Interviewer: What is the target, and where does the binder sit?

Designer: It is an aldehyde:ferredoxin oxidoreductase from Thermoprotei, possibly just one domain of it. The site is a largely hydrophobic patch of helices and adjoining loops, met by helices 3 and 4 of a 71-residue minibinder. All structures and outcomes here are computed predictions, not measurements.

Interviewer: The target sequence is: MKGLDPAGYDPRSLKGMVLNYAVSERGADHLWASAYAVDIPGLAGGRQATGEEKVRAVMDLEERNAIYDSAPLCKFGRNSYRWPELVKVINAVTGFGYTEDGLREVARRIIVFHRLINGTTRDEDRLPPRWLREPVEFEGSRLVVTEAEWEGMLGLYYRLRGYDEKGRPKEETLRALGIP

The starting binder, our first baseline, is: GIRSIIEKLKKLLEKENDPEGKALIRELIEMLENPDTTEEELREFLKKIIDYFAFYRFDKELFKILFEIMQ

The predicted pose of the binder on its target:
Amino acid sequence: MKGLDPAGYDPRSLKGMVLNYAVSERGADHLWASAYAVDIPGLAGGRQATGEEKVRAVMDLEERNAIYDSAPLCKFGRNSYRWPELVKVINAVTGFGYTEDGLREVARRIIVFHRLINGTTRDEDRLPPRWLREPVEFEGSRLVVTEAEWEGMLGLYYRLRGYDEKGRPKEETLRALGIP
Amino acid sequence: GIRSIIEKLKKLLEKENDPEGKALIRELIEMLENPDTTEEELREFLKKIIDYFAFYRFDKELFKILFEIMQ
């Protein structure tokens, strides 16, 4: 029954959820469960991992969700499609003939533009103070998001997205995505 | 300025052949011309028009104009 313990679904015990919560550009929170698909099964280094593999896994989910939220797709099965299947479904619906690389570029462009529209910087990439200060008990451990873990994950996210230290897309990132 | 942005959008509107794309550009022009349009309304519409054109056709000139609006 440990998988049903409420603490086992808390972001302090699921470090991919921490990143996903902080950097989400969407207003509707139907994405709150997205990082569960990585963290609950222990993928990308395990529930508590905060390294590059975890950050890349969260970024991949973020990109797939950008496609789902932007395209006229059925909402069900959001996390059921990996990239090859997502590309096939998008092409079947639109007729546009995307390659996987092309569709990933579309996703990245959407993410960066939404960040620009929202005016998001490092100041807005924040966690609830409770997650940094108030441990949750899970499987014999007292779990909290440390400042070092948070700063490390966010720094990796910015580097991998091509944002500067203030969380702003760099000029070369915009240029590579065709954003003037 | 806003005047310059609207003129650029009108030129793009003339070139756009897709009815949905035309409607989106036209609505953006109307929102920019309307003093009652709130910043939040404009921001939400920019997300909508970006999402559509991301799939329909990547157009550097349109995205440049959208970036100018966000400034």

We begin with F63L in helix 4, where the phenylalanine rests against target R109 and F113. Would this mutation improve the binder?

Designer: No, it is predicted to be a lateral change, so the baseline stays. The leucine can't be placed reliably, which leaves no contacts to explain the result.

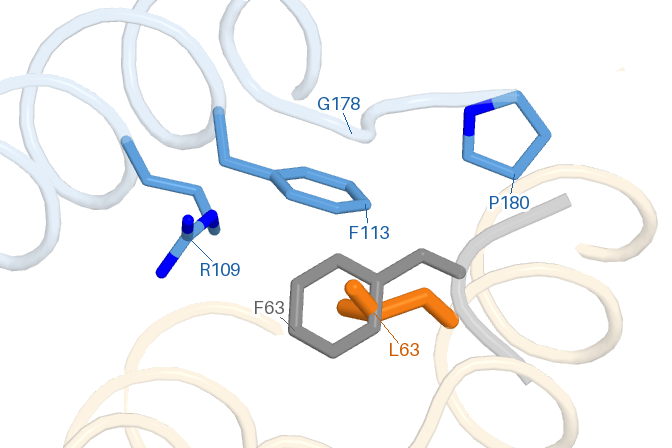
F63L is shown with the old side chain gray, the new one orange, and target R109, F113, G178 and P180 blue. Dashes in these pictures mark polar contacts in a single prediction; some don't hold up in repeat predictions, and the text doesn't count them.

Interviewer: In helix 3, binder I50 touches target F113 and I117. Does I50V lose affinity?

Designer: No, it gains a great deal of predicted affinity and becomes the baseline. Valine keeps only the F113 contact, but binder L66 now reaches F113 too. Removing one methyl group may let both helices settle around that ring.

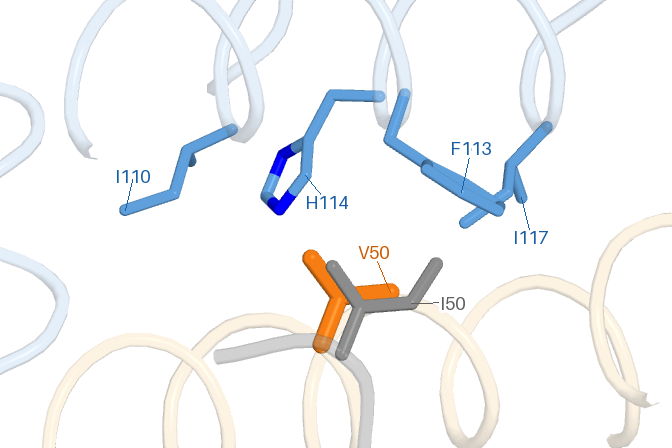
I50V is shown with target I110, F113, H114 and I117.

Interviewer: With that valine against target F113, what is the expected outcome of V50A?

Designer: Probably diminished binding, so valine stays. Alanine still touches F113, and binder Y56 picks up target F96. I infer a size preference, with isoleucine too bulky and alanine too small to fill the space.

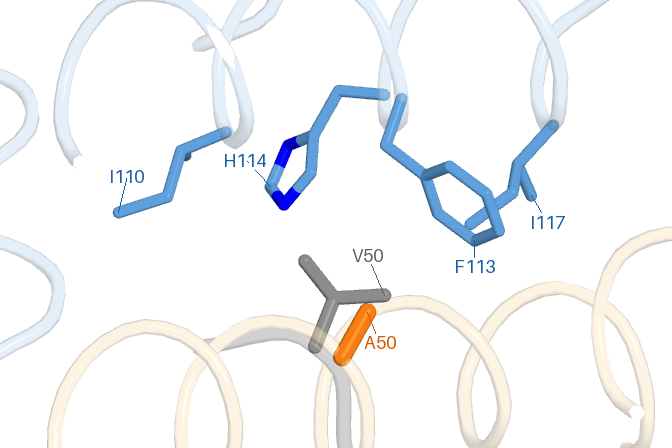
V50A is shown with target I110, F113, H114 and I117.

Interviewer: The next round is L46N/K47Q in helix 3. Both original residues touch target I117, and the lysine also contacts H114 and hydrogen-bonds to N118. How does the pair compare with the baseline?

Designer: It probably underperforms by a wide margin and is dropped. Neither new residue has a dependable position. Losing leucine's hydrophobic surface or lysine's reach and charge could be responsible, but their effects can't be separated.

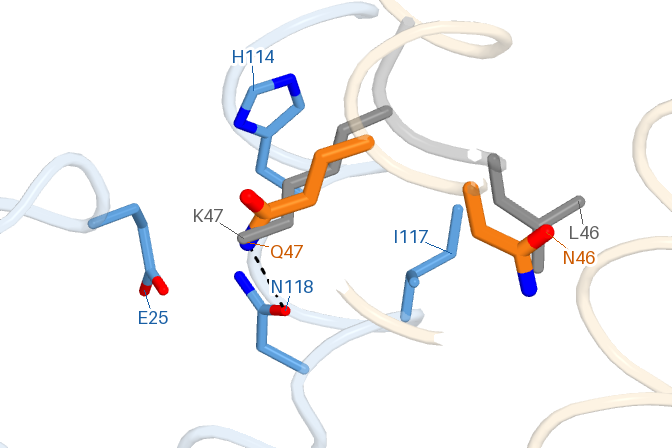
L46N/K47Q is shown with target E25, H114, I117 and N118.

Interviewer: Binder Y56, also in helix 3, only grazes target F96. Does Y56W retain, exceed or fall short of the baseline's binding?

Designer: It is predicted to fall short, so tyrosine stays. Tryptophan also just brushes F96 despite its larger ring, and the contacts don't explain the decline.

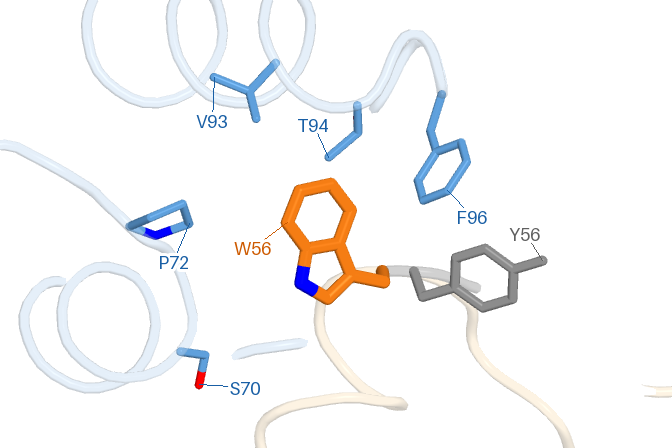
Y56W is shown with target S70, P72, V93, T94 and F96.

Interviewer: A54 in binder helix 3 lies against target I110, and its backbone hydrogen-bonds to target Y98. Does A54Y weaken or strengthen binding?

Designer: It sharply weakens predicted binding, and alanine is kept. Where the tyrosine would sit is uncertain. Plausibly the helix lies too close to the target here to admit a ring.

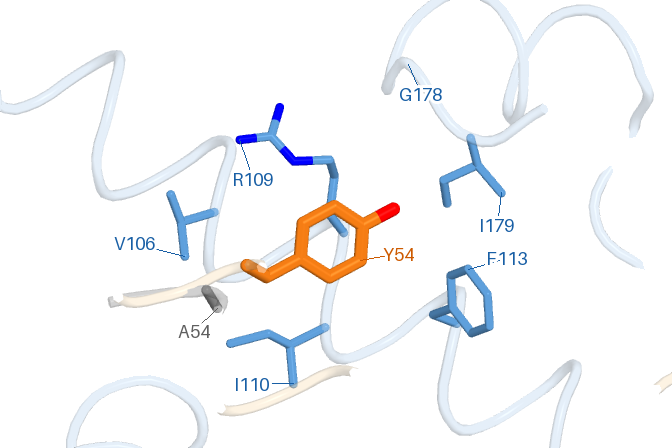
A54Y is shown with target V106, R109, I110 and F113.

Interviewer: In helix 4, binder F67 contacts target L116 and P180. Would switching to F67Y give us a better binder?

Designer: Yes, a predicted improvement, and it joins I50V in the baseline. Tyrosine keeps both contacts and also reaches target L174 and I179. It seems to preserve the aromatic packing while covering more of the patch, though no hydrogen bond appears for its hydroxyl.

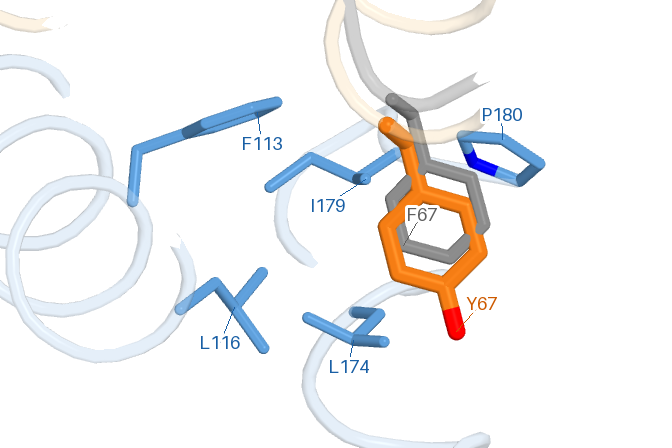
F67Y is shown with target F113, L116, L174, I179 and P180.

Interviewer: F63L comes up again on this baseline, with the phenylalanine still against target R109 and F113. Is affinity lost?

Designer: Yes, modelled affinity drops, so phenylalanine stays. Leucine holds F113 but not R109, while binder Y56 gains target F96. A flat ring may cover the arginine better, but the same mutation is neutral on the starting design, so its value apparently depends on the surrounding residues.

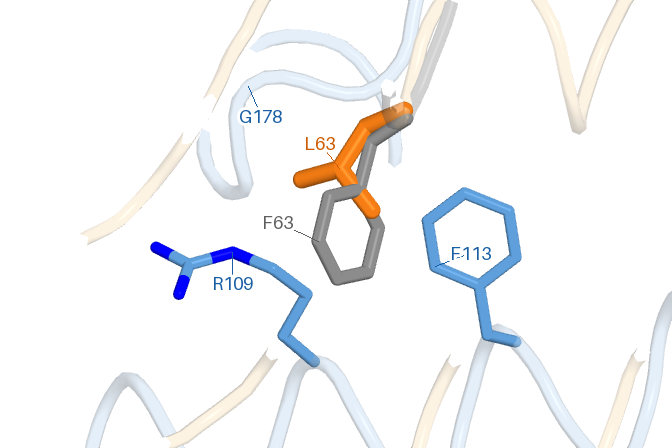
F63L is shown with target R109, F113 and G178.

Interviewer: Near the end of helix 4, binder M70 nestles among target F113, L116 and I117. What should we expect from M70Y?

Designer: Probably much poorer binding, so it isn't adopted. Tyrosine touches only L116. A rigid ring likely can't follow the contours that flexible methionine fits.

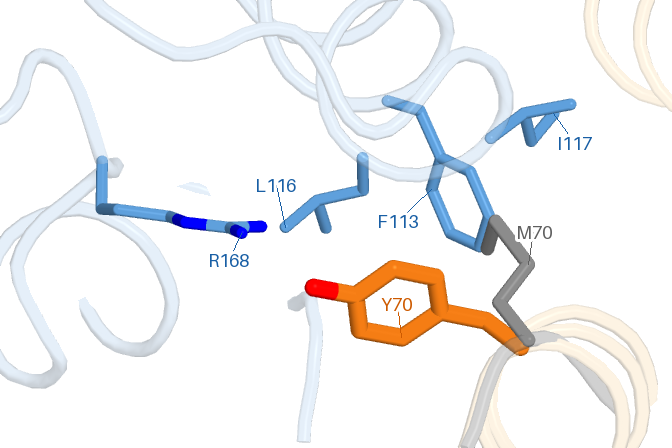
M70Y is shown with target F113, L116, I117 and R168.

Interviewer: Binder K64, in the same helix, leans on target P180. How does K64N fare against the baseline?

Designer: It probably matches it, and lysine stays. Asparagine also touches P180, suggesting that this contact needs neither a long side chain nor a charge.

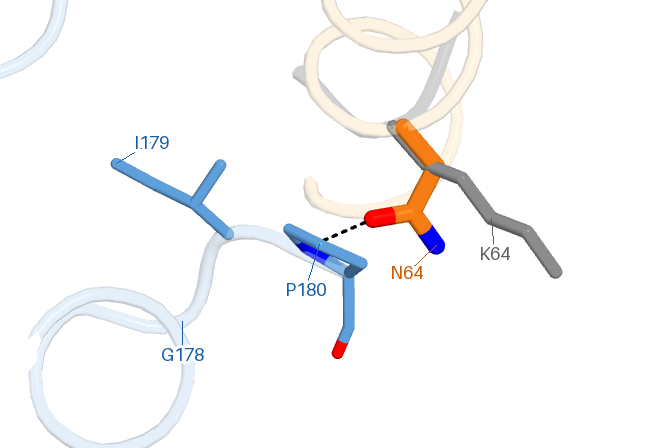
K64N is shown with target G178, I179 and P180.

Interviewer: Now take L46I/Y67H. The leucine touches target I117, and the tyrosine touches L116, L174, I179 and P180. Does this variant keep, surpass or fall below the baseline's binding?

Designer: It is predicted to fall below, and neither mutation is kept. Isoleucine still meets I117, while histidine contacts target F113 and hydrogen-bonds to the P180 backbone. Binder K60 gains target G178 and binder F63 gains P180, but binder M70 loses F113 and L116. The new contacts may not repay the lost hydrophobic packing, though neither mutation can be blamed alone.

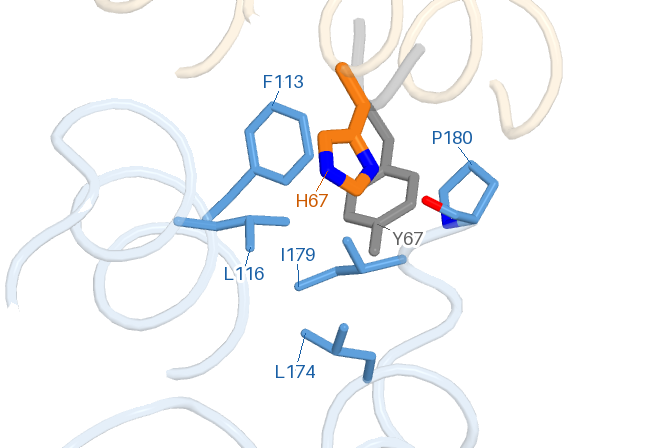
Y67H is shown with target F113, L116, L174, I179 and P180.

Interviewer: M70G removes the side chain that meets target F113, L116 and I117. Is binding stronger or weaker?

Designer: Far weaker in the prediction, so the baseline holds. Glycine hardly reaches L116, and binder F63 loses target R109. The hydrophobic patch is probably left uncovered, and glycine may also loosen the helix end.

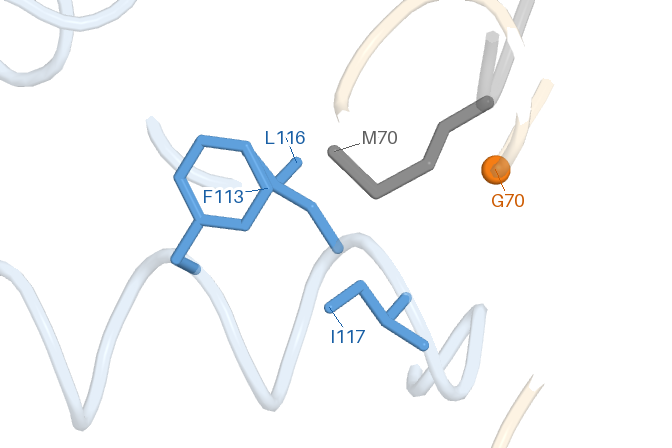
M70G is shown with target F113, L116 and I117.

Interviewer: This round is D51N/M70I. The aspartate in helix 3 sits against target S70 and hydrogen-bonds to it and H114, while the methionine touches F113, L116 and I117. Would the swap improve on the baseline?

Designer: Yes, it is a computed improvement, and both mutations carry forward. Asparagine still touches S70 but hydrogen-bonds only to H114. Isoleucine keeps methionine's partners, and binder K47 gains a salt bridge to target E25. Removing the negative charge may free that lysine, or isoleucine may cover the patch with less flexibility to lose. Neither can take the credit alone.

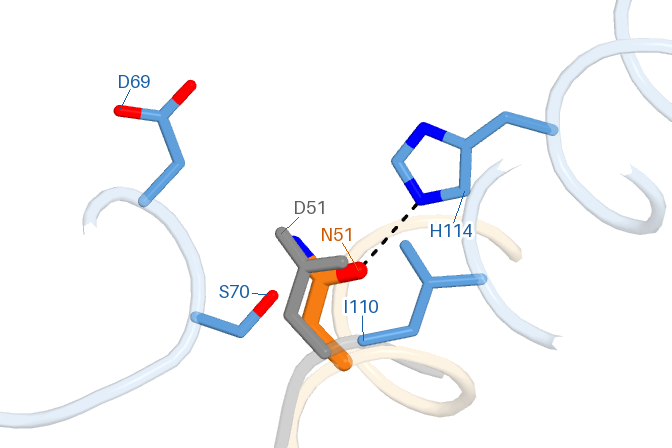
D51N is shown with target D69, S70, I110 and H114.

Interviewer: Binder R43 in helix 3 rests on target I117. Does R43K cost affinity?

Designer: No, predicted affinity is preserved, and the baseline is unchanged. Lysine also contacts I117, probably because both side chains offer a hydrocarbon stem.

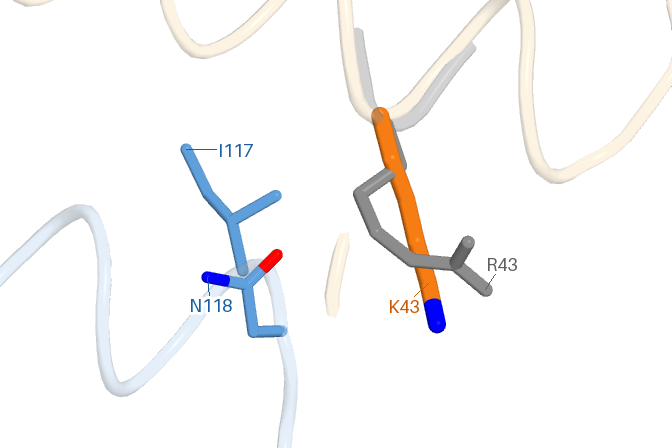
R43K is shown with target I117 and N118.

Interviewer: What is expected of R43K/I65V? The arginine touches target I117, while binder I65 in helix 4 has no consistent contact with the target.

Designer: Probably unchanged binding, so neither is adopted. Lysine again meets I117, and valine likewise makes no lasting contact, which may be why the trim is tolerated.

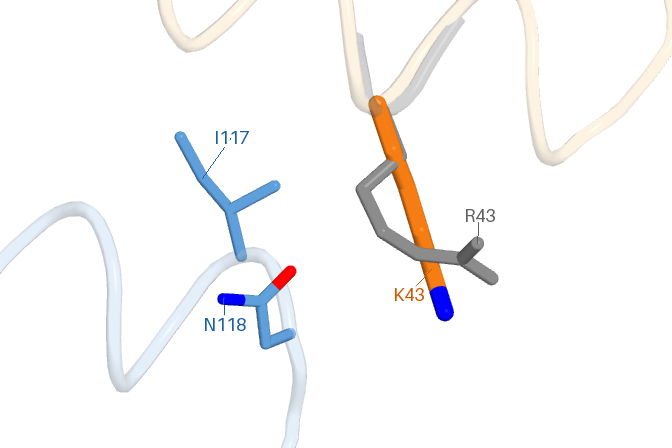
R43K is shown beside target I117 and N118.

Interviewer: Which design comes out best overall?

Designer: The one carrying I50V/D51N/F67Y/M70I. It is predicted to bind far better than the start, and its interface is modelled with confidence.

Its sequence is: GIRSIIEKLKKLLEKENDPEGKALIRELIEMLENPDTTEEELREFLKKIVNYFAFYRFDKELFKILYEIIQ

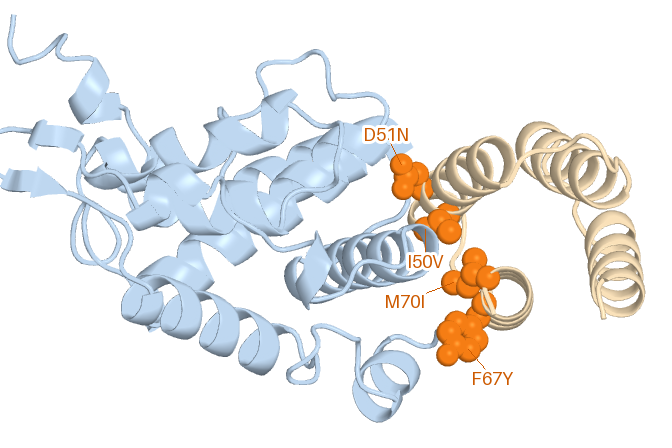
The whole complex is shown with the target pale blue, the binder pale orange, and the side chains changed by I50V/D51N/F67Y/M70I as orange spheres.

Interviewer: So what does this target want from a binder?

Designer: The predictions favor closely fitted hydrophobic cover over target F113, L116 and I117. On the binder, that means valine at 50, phenylalanine at 63 and a sizeable aliphatic residue at 70, supported by L46 and L66. Tyrosine at 67 extends the cover to target L174, I179 and P180.

Binder F55, never varied, sits among target I67, I90, L103 and V106, and both its backbone and that of the small A54 hydrogen-bond to target Y98. The polar links run from binder K47 to target E25 and N118, and from binder N51 to target H114, although N51 is only seen together with I70. Binder positions 43, 64 and 65 tolerate the substitutions tried.

The predictions disfavor tyrosine at 54 or 70, tryptophan at 56, and shrinking to alanine at 50 or glycine at 70. They also argue against L46N/K47Q, L46I/Y67H and, once V50 and Y67 are in place, leucine at 63.